Substitutions in a minibinder against a Flavobacteriaceae leucine-rich repeat protein

A phenylalanine on the last strand of the target marked the site where the starting minibinder sat. The target was a leucine-rich repeat protein from Flavobacteriaceae, possibly a single domain of it, and the binder had 71 residues. All structures and all effects on binding were computed, not measured.

Target sequence: MKPLFLLLSFFLSIMSYSQTVEIPDKNFEKALIDLKIDSDQTVNGKILKSDVLKVVFLDISGKKIKNLKGIEAFTSLIFLDCSNNPLTYLDISQNIGLTAFSVISIM

Starting binder sequence: MMILELYFKRDDGKLIKAVVEKEDDDEEFAKKVREKLKNAAKDGTHDEFLEELKKENEENPDYFRLTYEEL

The binder's first strand paired with the target's backbone at T99 and F101, while its first helix lay across target F57, F79 and D81. Substitutions below are always in the binder, and each design was made from, and compared with, the best design so far.

The first design combined R34->Q and K42->I in the first helix. R34 had formed a salt bridge with target D81 and a hydrogen bond with S83, and K42 had rested against target F57. Predicted affinity fell sharply, and both substitutions were dropped. No reliable bound arrangement emerged. Glutamine cannot form a salt bridge, which may explain the loss, although I42 could also have contributed.

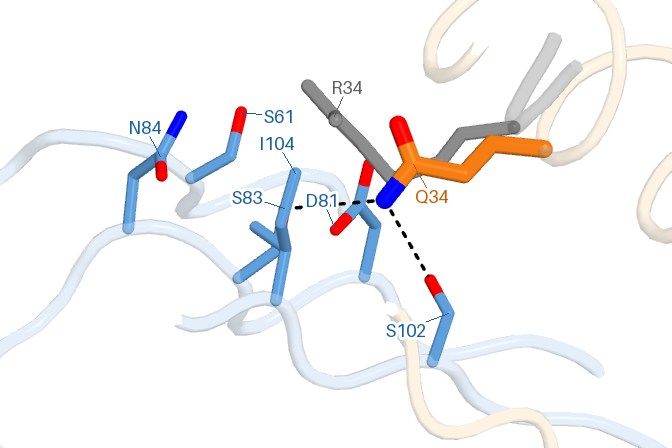
R34->Q, with the old side chain in gray, the new one in orange and target residues, including D81 and S83, in blue. In every panel, a dashed line is a polar contact in that particular model; some don't hold up in repeat predictions, and the text doesn't count them.

I3->T and Y7->F altered the first strand, where I3 had grazed target I104 to I106 and Y7 had met target F101 through both backbone and ring. Predicted affinity was about unchanged, and neither was kept. T3 made a backbone hydrogen bond with target I106, while binder H46 lost its bond to the target's T99 backbone. F7 preserved the tyrosine's contacts, suggesting that the hydroxyl was dispensable.

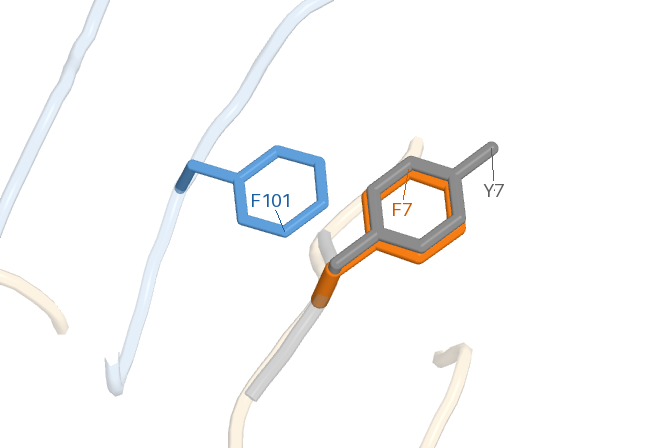
Y7->F beside target F101.

In the same strand, E5->L and L6->F replaced residues that had only brushed the target, E5 along F101 to I104 and L6 at F101 and S102. This design was a better predicted binder and became the best so far. L5 formed backbone hydrogen bonds with target V103 and I104 and lay against I104, while F6 settled on target S102. Exchanging a charge for a nonpolar side chain beside isoleucine plausibly helped the strands pair, but the two effects were not separated.

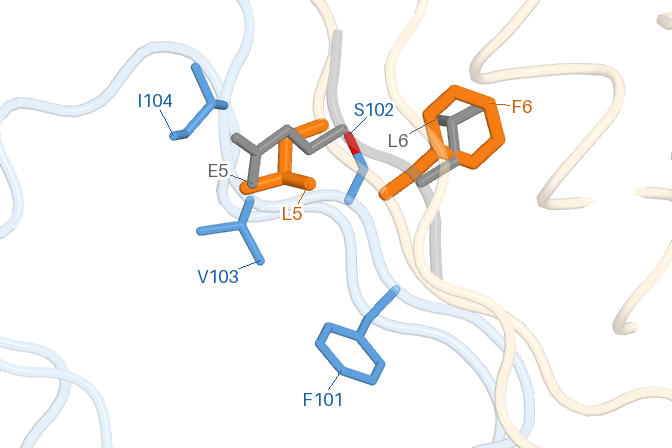
E5->L and L6->F along target F101, S102, V103 and I104.

Next came M2->K and F6->S, at residues that had leaned on target M107 and S102, respectively. The design underperformed badly in silico and was discarded. K2 made only glancing contact with target N84 and I104, S6 hydrogen-bonded to target S102, and binder L37 lost its contact with target F79. The new polar bond apparently could not make up for removing two large nonpolar side chains.

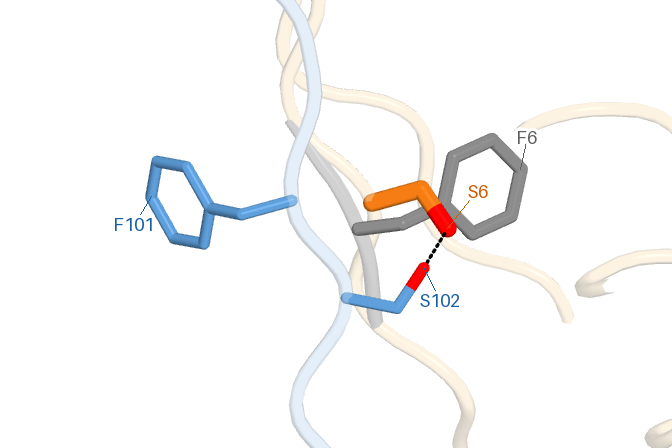
F6->S near target F101 and S102.

L5->R was paired with K42->R. L5 had been bonded to the backbone of target V103 and I104, and K42 had touched target F57. Predicted affinity decreased, so the pair was not retained. R42 still reached F57, but R5 kept only the V103 bond and no longer covered I104. Binder M2 also left target M107, and binder H46 lost a hydrogen bond to target T99. A charged group may fit poorly on this nonpolar stretch, though R42 could share responsibility.

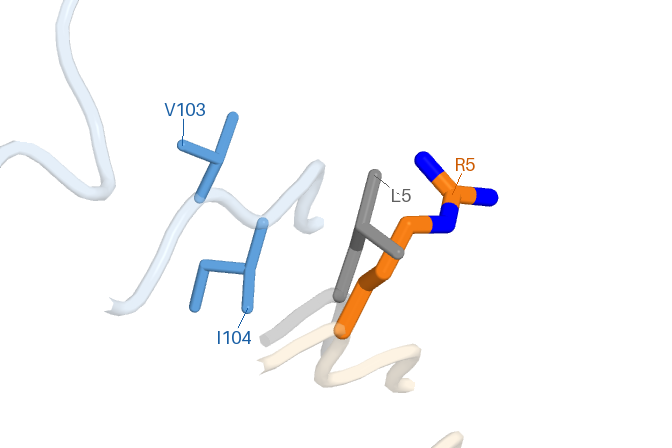
L5->R beside target V103 and I104.

D25->H changed a loop residue lying against target M107, and H46->R changed a second-helix residue that both touched and hydrogen-bonded to target T99. The result was a poorer predicted binder and was set aside. H25 maintained the M107 contact, whereas R46 touched T99 without hydrogen bonding. The long, flexible arginine may have fitted there less well than the compact histidine ring.

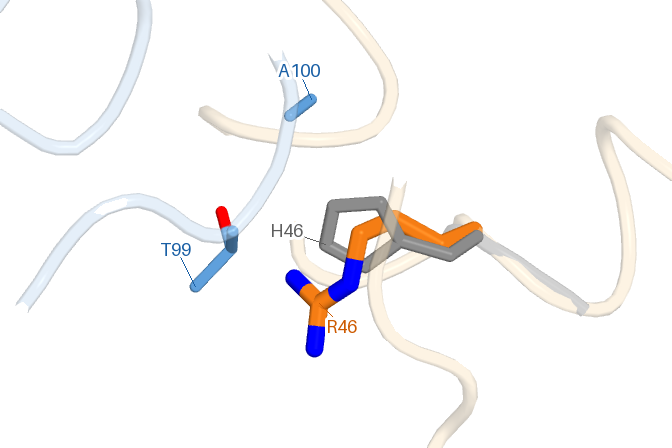
H46->R near target T99 and A100.

Another design joined L5->R to F8->I, removing the leucine that covered target I104 and the ring that sat on target A100. The combination was predicted to be very harmful and was rejected. R5 retained only the I104 backbone bond, and I8 scarcely reached target T99 and A100. Binder K9 gained a hydrogen bond to the backbone of target I96, but M2 lost its contact with target M107 and H46 its bonds to target T99. Nonpolar contact had thinned at two points on the strand, the likely cause of the large drop.

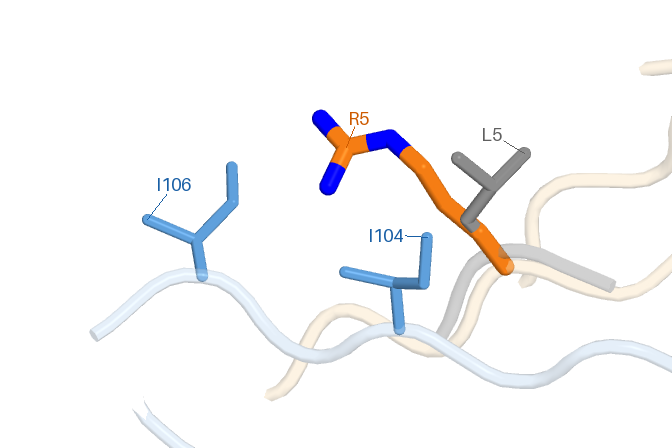
L5->R with target I104 and I106.

D25->N and A41->T were then introduced where the aspartate had touched target M107 and the helix alanine had touched target F79. The design outperformed its parent in silico, and both were carried forward. N25 stayed on M107, while T41 reached target F57, I78, F79 and A100. The slightly larger threonine probably filled space on this nonpolar patch, although removing the charge at position 25 may also have helped. Binder H46 lost its hydrogen bonds to target T99, so these were apparently not essential.

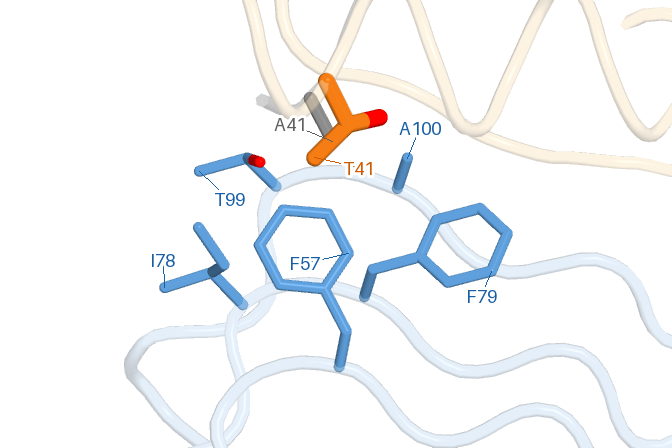
A41->T among target F57, I78, F79 and A100.

I3->E was combined with L37->P. By this stage I3 shared a backbone hydrogen bond with target I106, and L37 rested on target F79 and A100. Predicted affinity decreased steeply, and neither was adopted. The binder could not be placed with confidence. Proline lacks the amide hydrogen that a helix needs and would also remove the leucine's contacts, making it the likelier cause, but the glutamate was not tested alone.

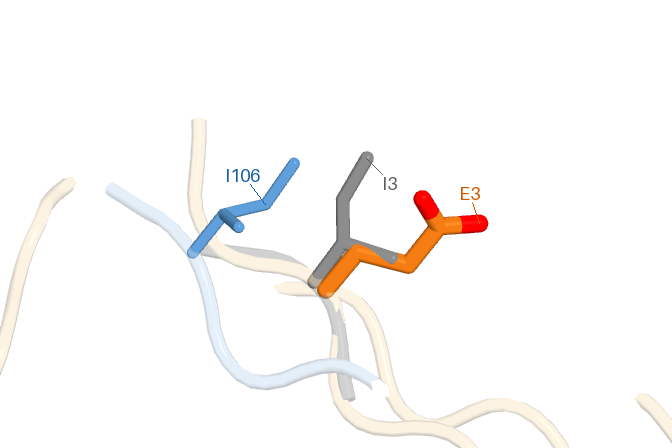
I3->E near target I106, with the variant laid onto the earlier design's pose.

N25->V and H46->W replaced side chains adjoining target M107 and T99, respectively. This was a far poorer predicted binder and went no further. With no dependable model of the complex, the contacts offered no explanation. Tryptophan may have been too bulky beside T99, or valine may have disturbed the binder's loop.

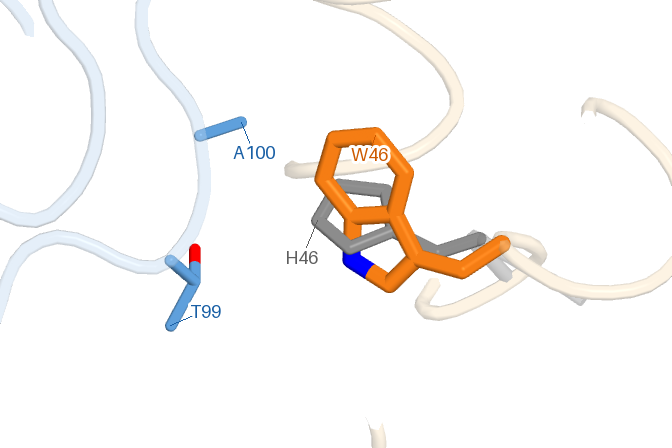
H46->W near target T99 and A100.

In the first helix, A30->Q and K38->Q changed a residue that skimmed target S105 and one that lay across target F57 and F79. Together they were predicted to be harmless but no improvement, and were not kept. Q38 touched both rings, suggesting that the lysine's charge was unnecessary, and Q30 hydrogen-bonded to target N84. Binder R34 exchanged its bonds to target S83 and S105 for one to S61, while binder L5 gained contact with target V103 and L4 lost it with S105. These shifts may have offset one another.

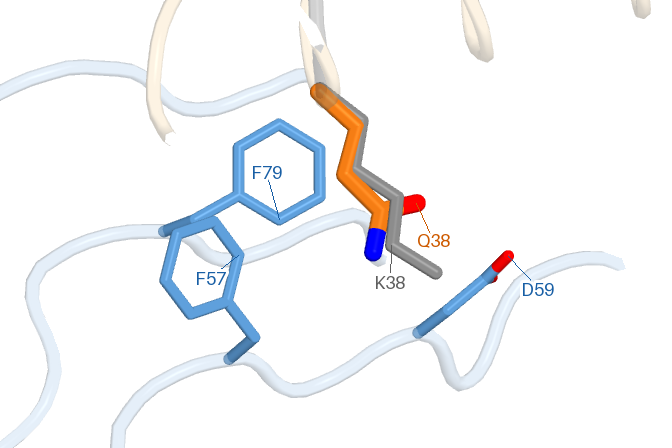
K38->Q with target F57, D59 and F79.

M1->W and H46->Q followed. M1 had been at the fringe of target I106 and M107, and H46 had still rested on target T99. Predicted affinity fell a long way, and the design was abandoned. W1 remained peripheral, and Q46 all but lost T99. Since arginine, tryptophan and glutamine at position 46 all appeared in poorer predicted binders, histidine's shape probably suited this spot, although each came with a second substitution.

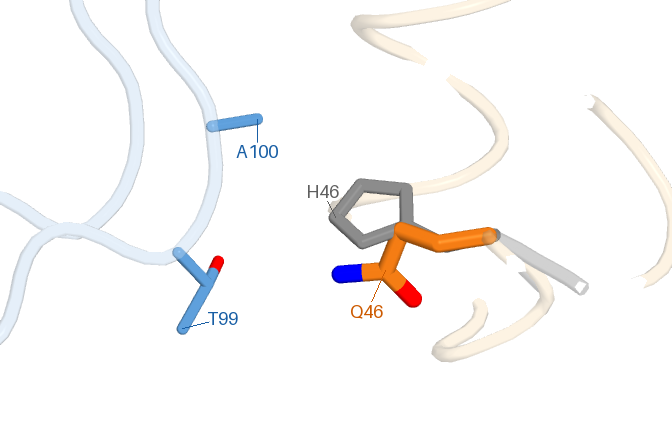
H46->Q near target T99 and A100.

M1->F was tried with K38->M, again altering the residue that grazed target I106 and M107 and the one spanning target F57 and F79. Predicted affinity held about level, and the best design so far stood. F1 only brushed M107, and M38 kept F79 but not F57. A long uncharged side chain seemed adequate at position 38, even against F79 alone.

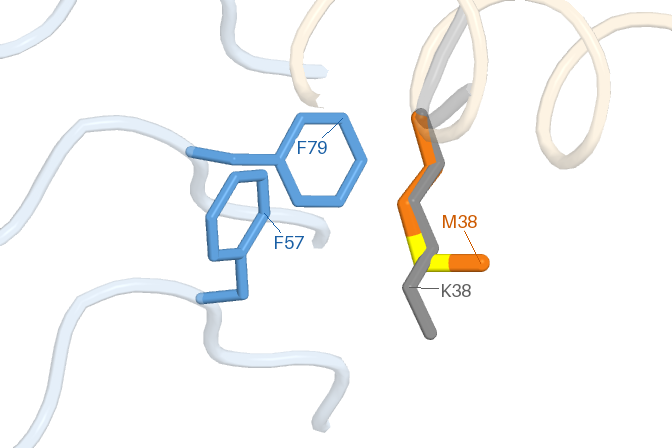
K38->M beside target F57 and F79.

D11->N, in a loop, and L15->W, in the second strand, replaced residues with no persistent target contact. Predicted affinity rose, making this the best design so far. N11 remained clear of the target, but W15 lay against target L98, T99 and F101, while binder E27 lost a contact with target M107. The large indole probably reached nonpolar surface that leucine could not, although a contribution from N11 was not excluded.

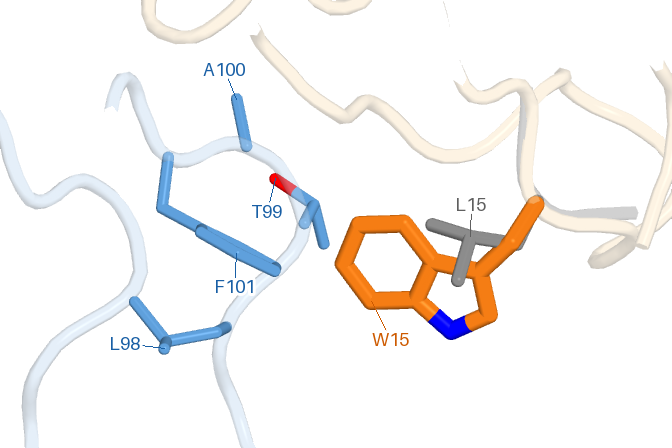
L15->W with target L98, T99, A100 and F101.

E23->D, in a loop, and E35->Q, in the first helix, also involved residues without lasting target contacts. The design performed much like its parent in silico and was not taken forward. Neither new side chain engaged the target, which probably explains the result, and the return of binder E27 to target M107 brought no evident benefit.

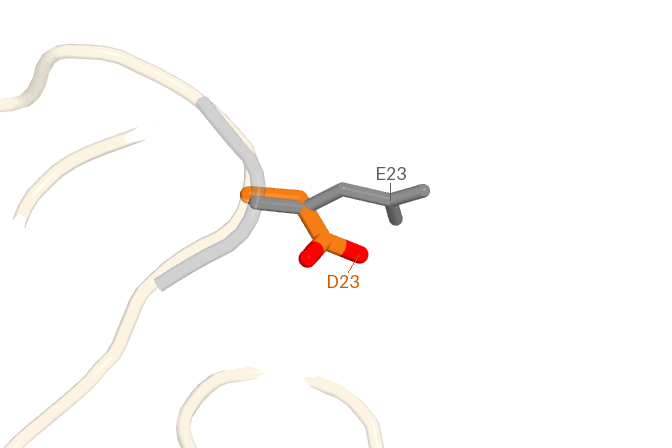
E23->D, with no target residue close enough to be drawn.

L5->W and K42->R revisited the residues in contact with target I104 and F57, respectively. They were predicted to be harmful together and were dropped. W5 kept the leucine's backbone bonds and its I104 contact, and R42 stayed on F57, so the contacts did not explain the decline. Tryptophan may have been oversized, or arginine may have been unfavorable, as both designs containing R42 underperformed in silico.

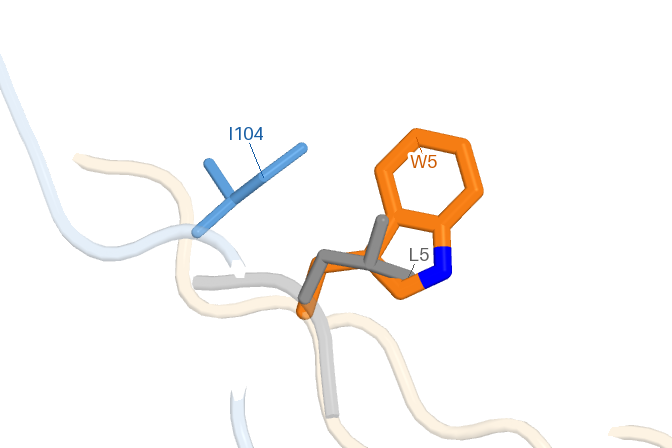
L5->W beside target I104.

E35->Q was also combined with the loop substitution Y63->K, neither original residue having consistently touched the target. Predicted affinity stayed about the same, and the pair was not retained. Both replacements remained off the interface, where changes of charge apparently mattered little.

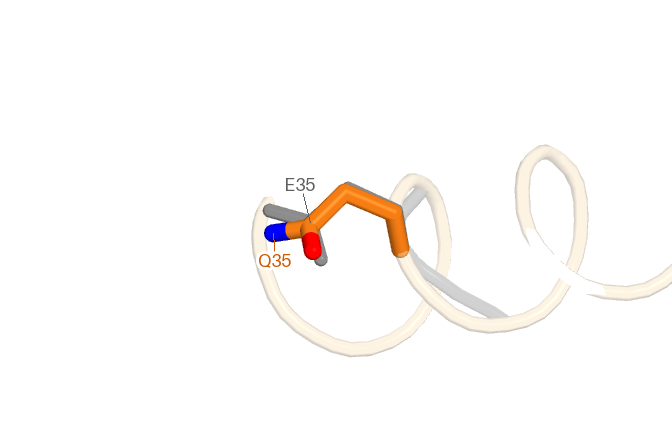
E35->Q, with no target residue near enough to be shown.

Y7->M and K38->S replaced a ring lying on target F101 and V103 and a long side chain spanning target F57 and F79. The design underperformed in silico and was not kept. M7 held the backbone bond and side-chain contact with F101 but lost V103, S38 touched only F79, and binder R34 lost its hydrogen bond to target S105. Because M38 had given up F57 without apparent cost, the missing aromatic ring or the shortness of serine was a likelier explanation.

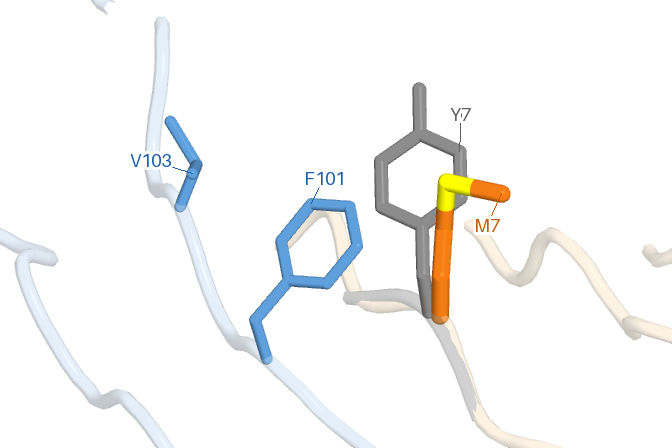
Y7->M with target F101 and V103.

The best design overall carried E5->L, L6->F, D11->N, L15->W, D25->N and A41->T. It was a far better predicted binder than the starting design, and its interface was modelled with confidence.

Final binder sequence: MMILLFYFKRNDGKWIKAVVEKEDNDEEFAKKVREKLKNATKDGTHDEFLEELKKENEENPDYFRLTYEEL

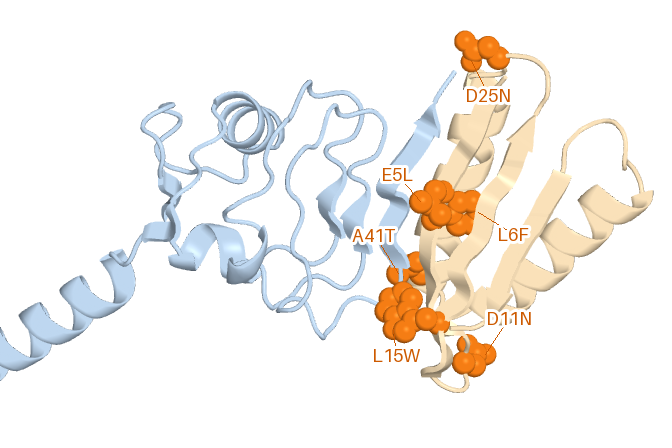
The final complex, with the target in pale blue, the binder in pale orange and the side chains that differ from the start as orange spheres.

For this target, the predictions favored a binder strand paired with the backbone at target T99, F101, V103, I104 and I106 and bearing mostly nonpolar side chains. On the binder, that meant leucine at position 5 against target I104, phenylalanines at 6 and 8 over target S102 and A100, and an aromatic ring at 7 on target F101, flanked by tryptophan at 15. In the first helix, they favored L37, T41 and a fairly long side chain at 38 over the target's F57 and F79 patch, with K42 beside F57 and R34 paired with target D81. Binder H46 against target T99 and N25 against target M107 completed the interface. Because substitutions came in pairs, these individual preferences remain inferences. The predictions argued against a charge at binder position 5, smaller side chains at 6 to 8, proline within the helix and replacement of R34, K42 or H46, and showed little to gain from altering residues that remained away from the target.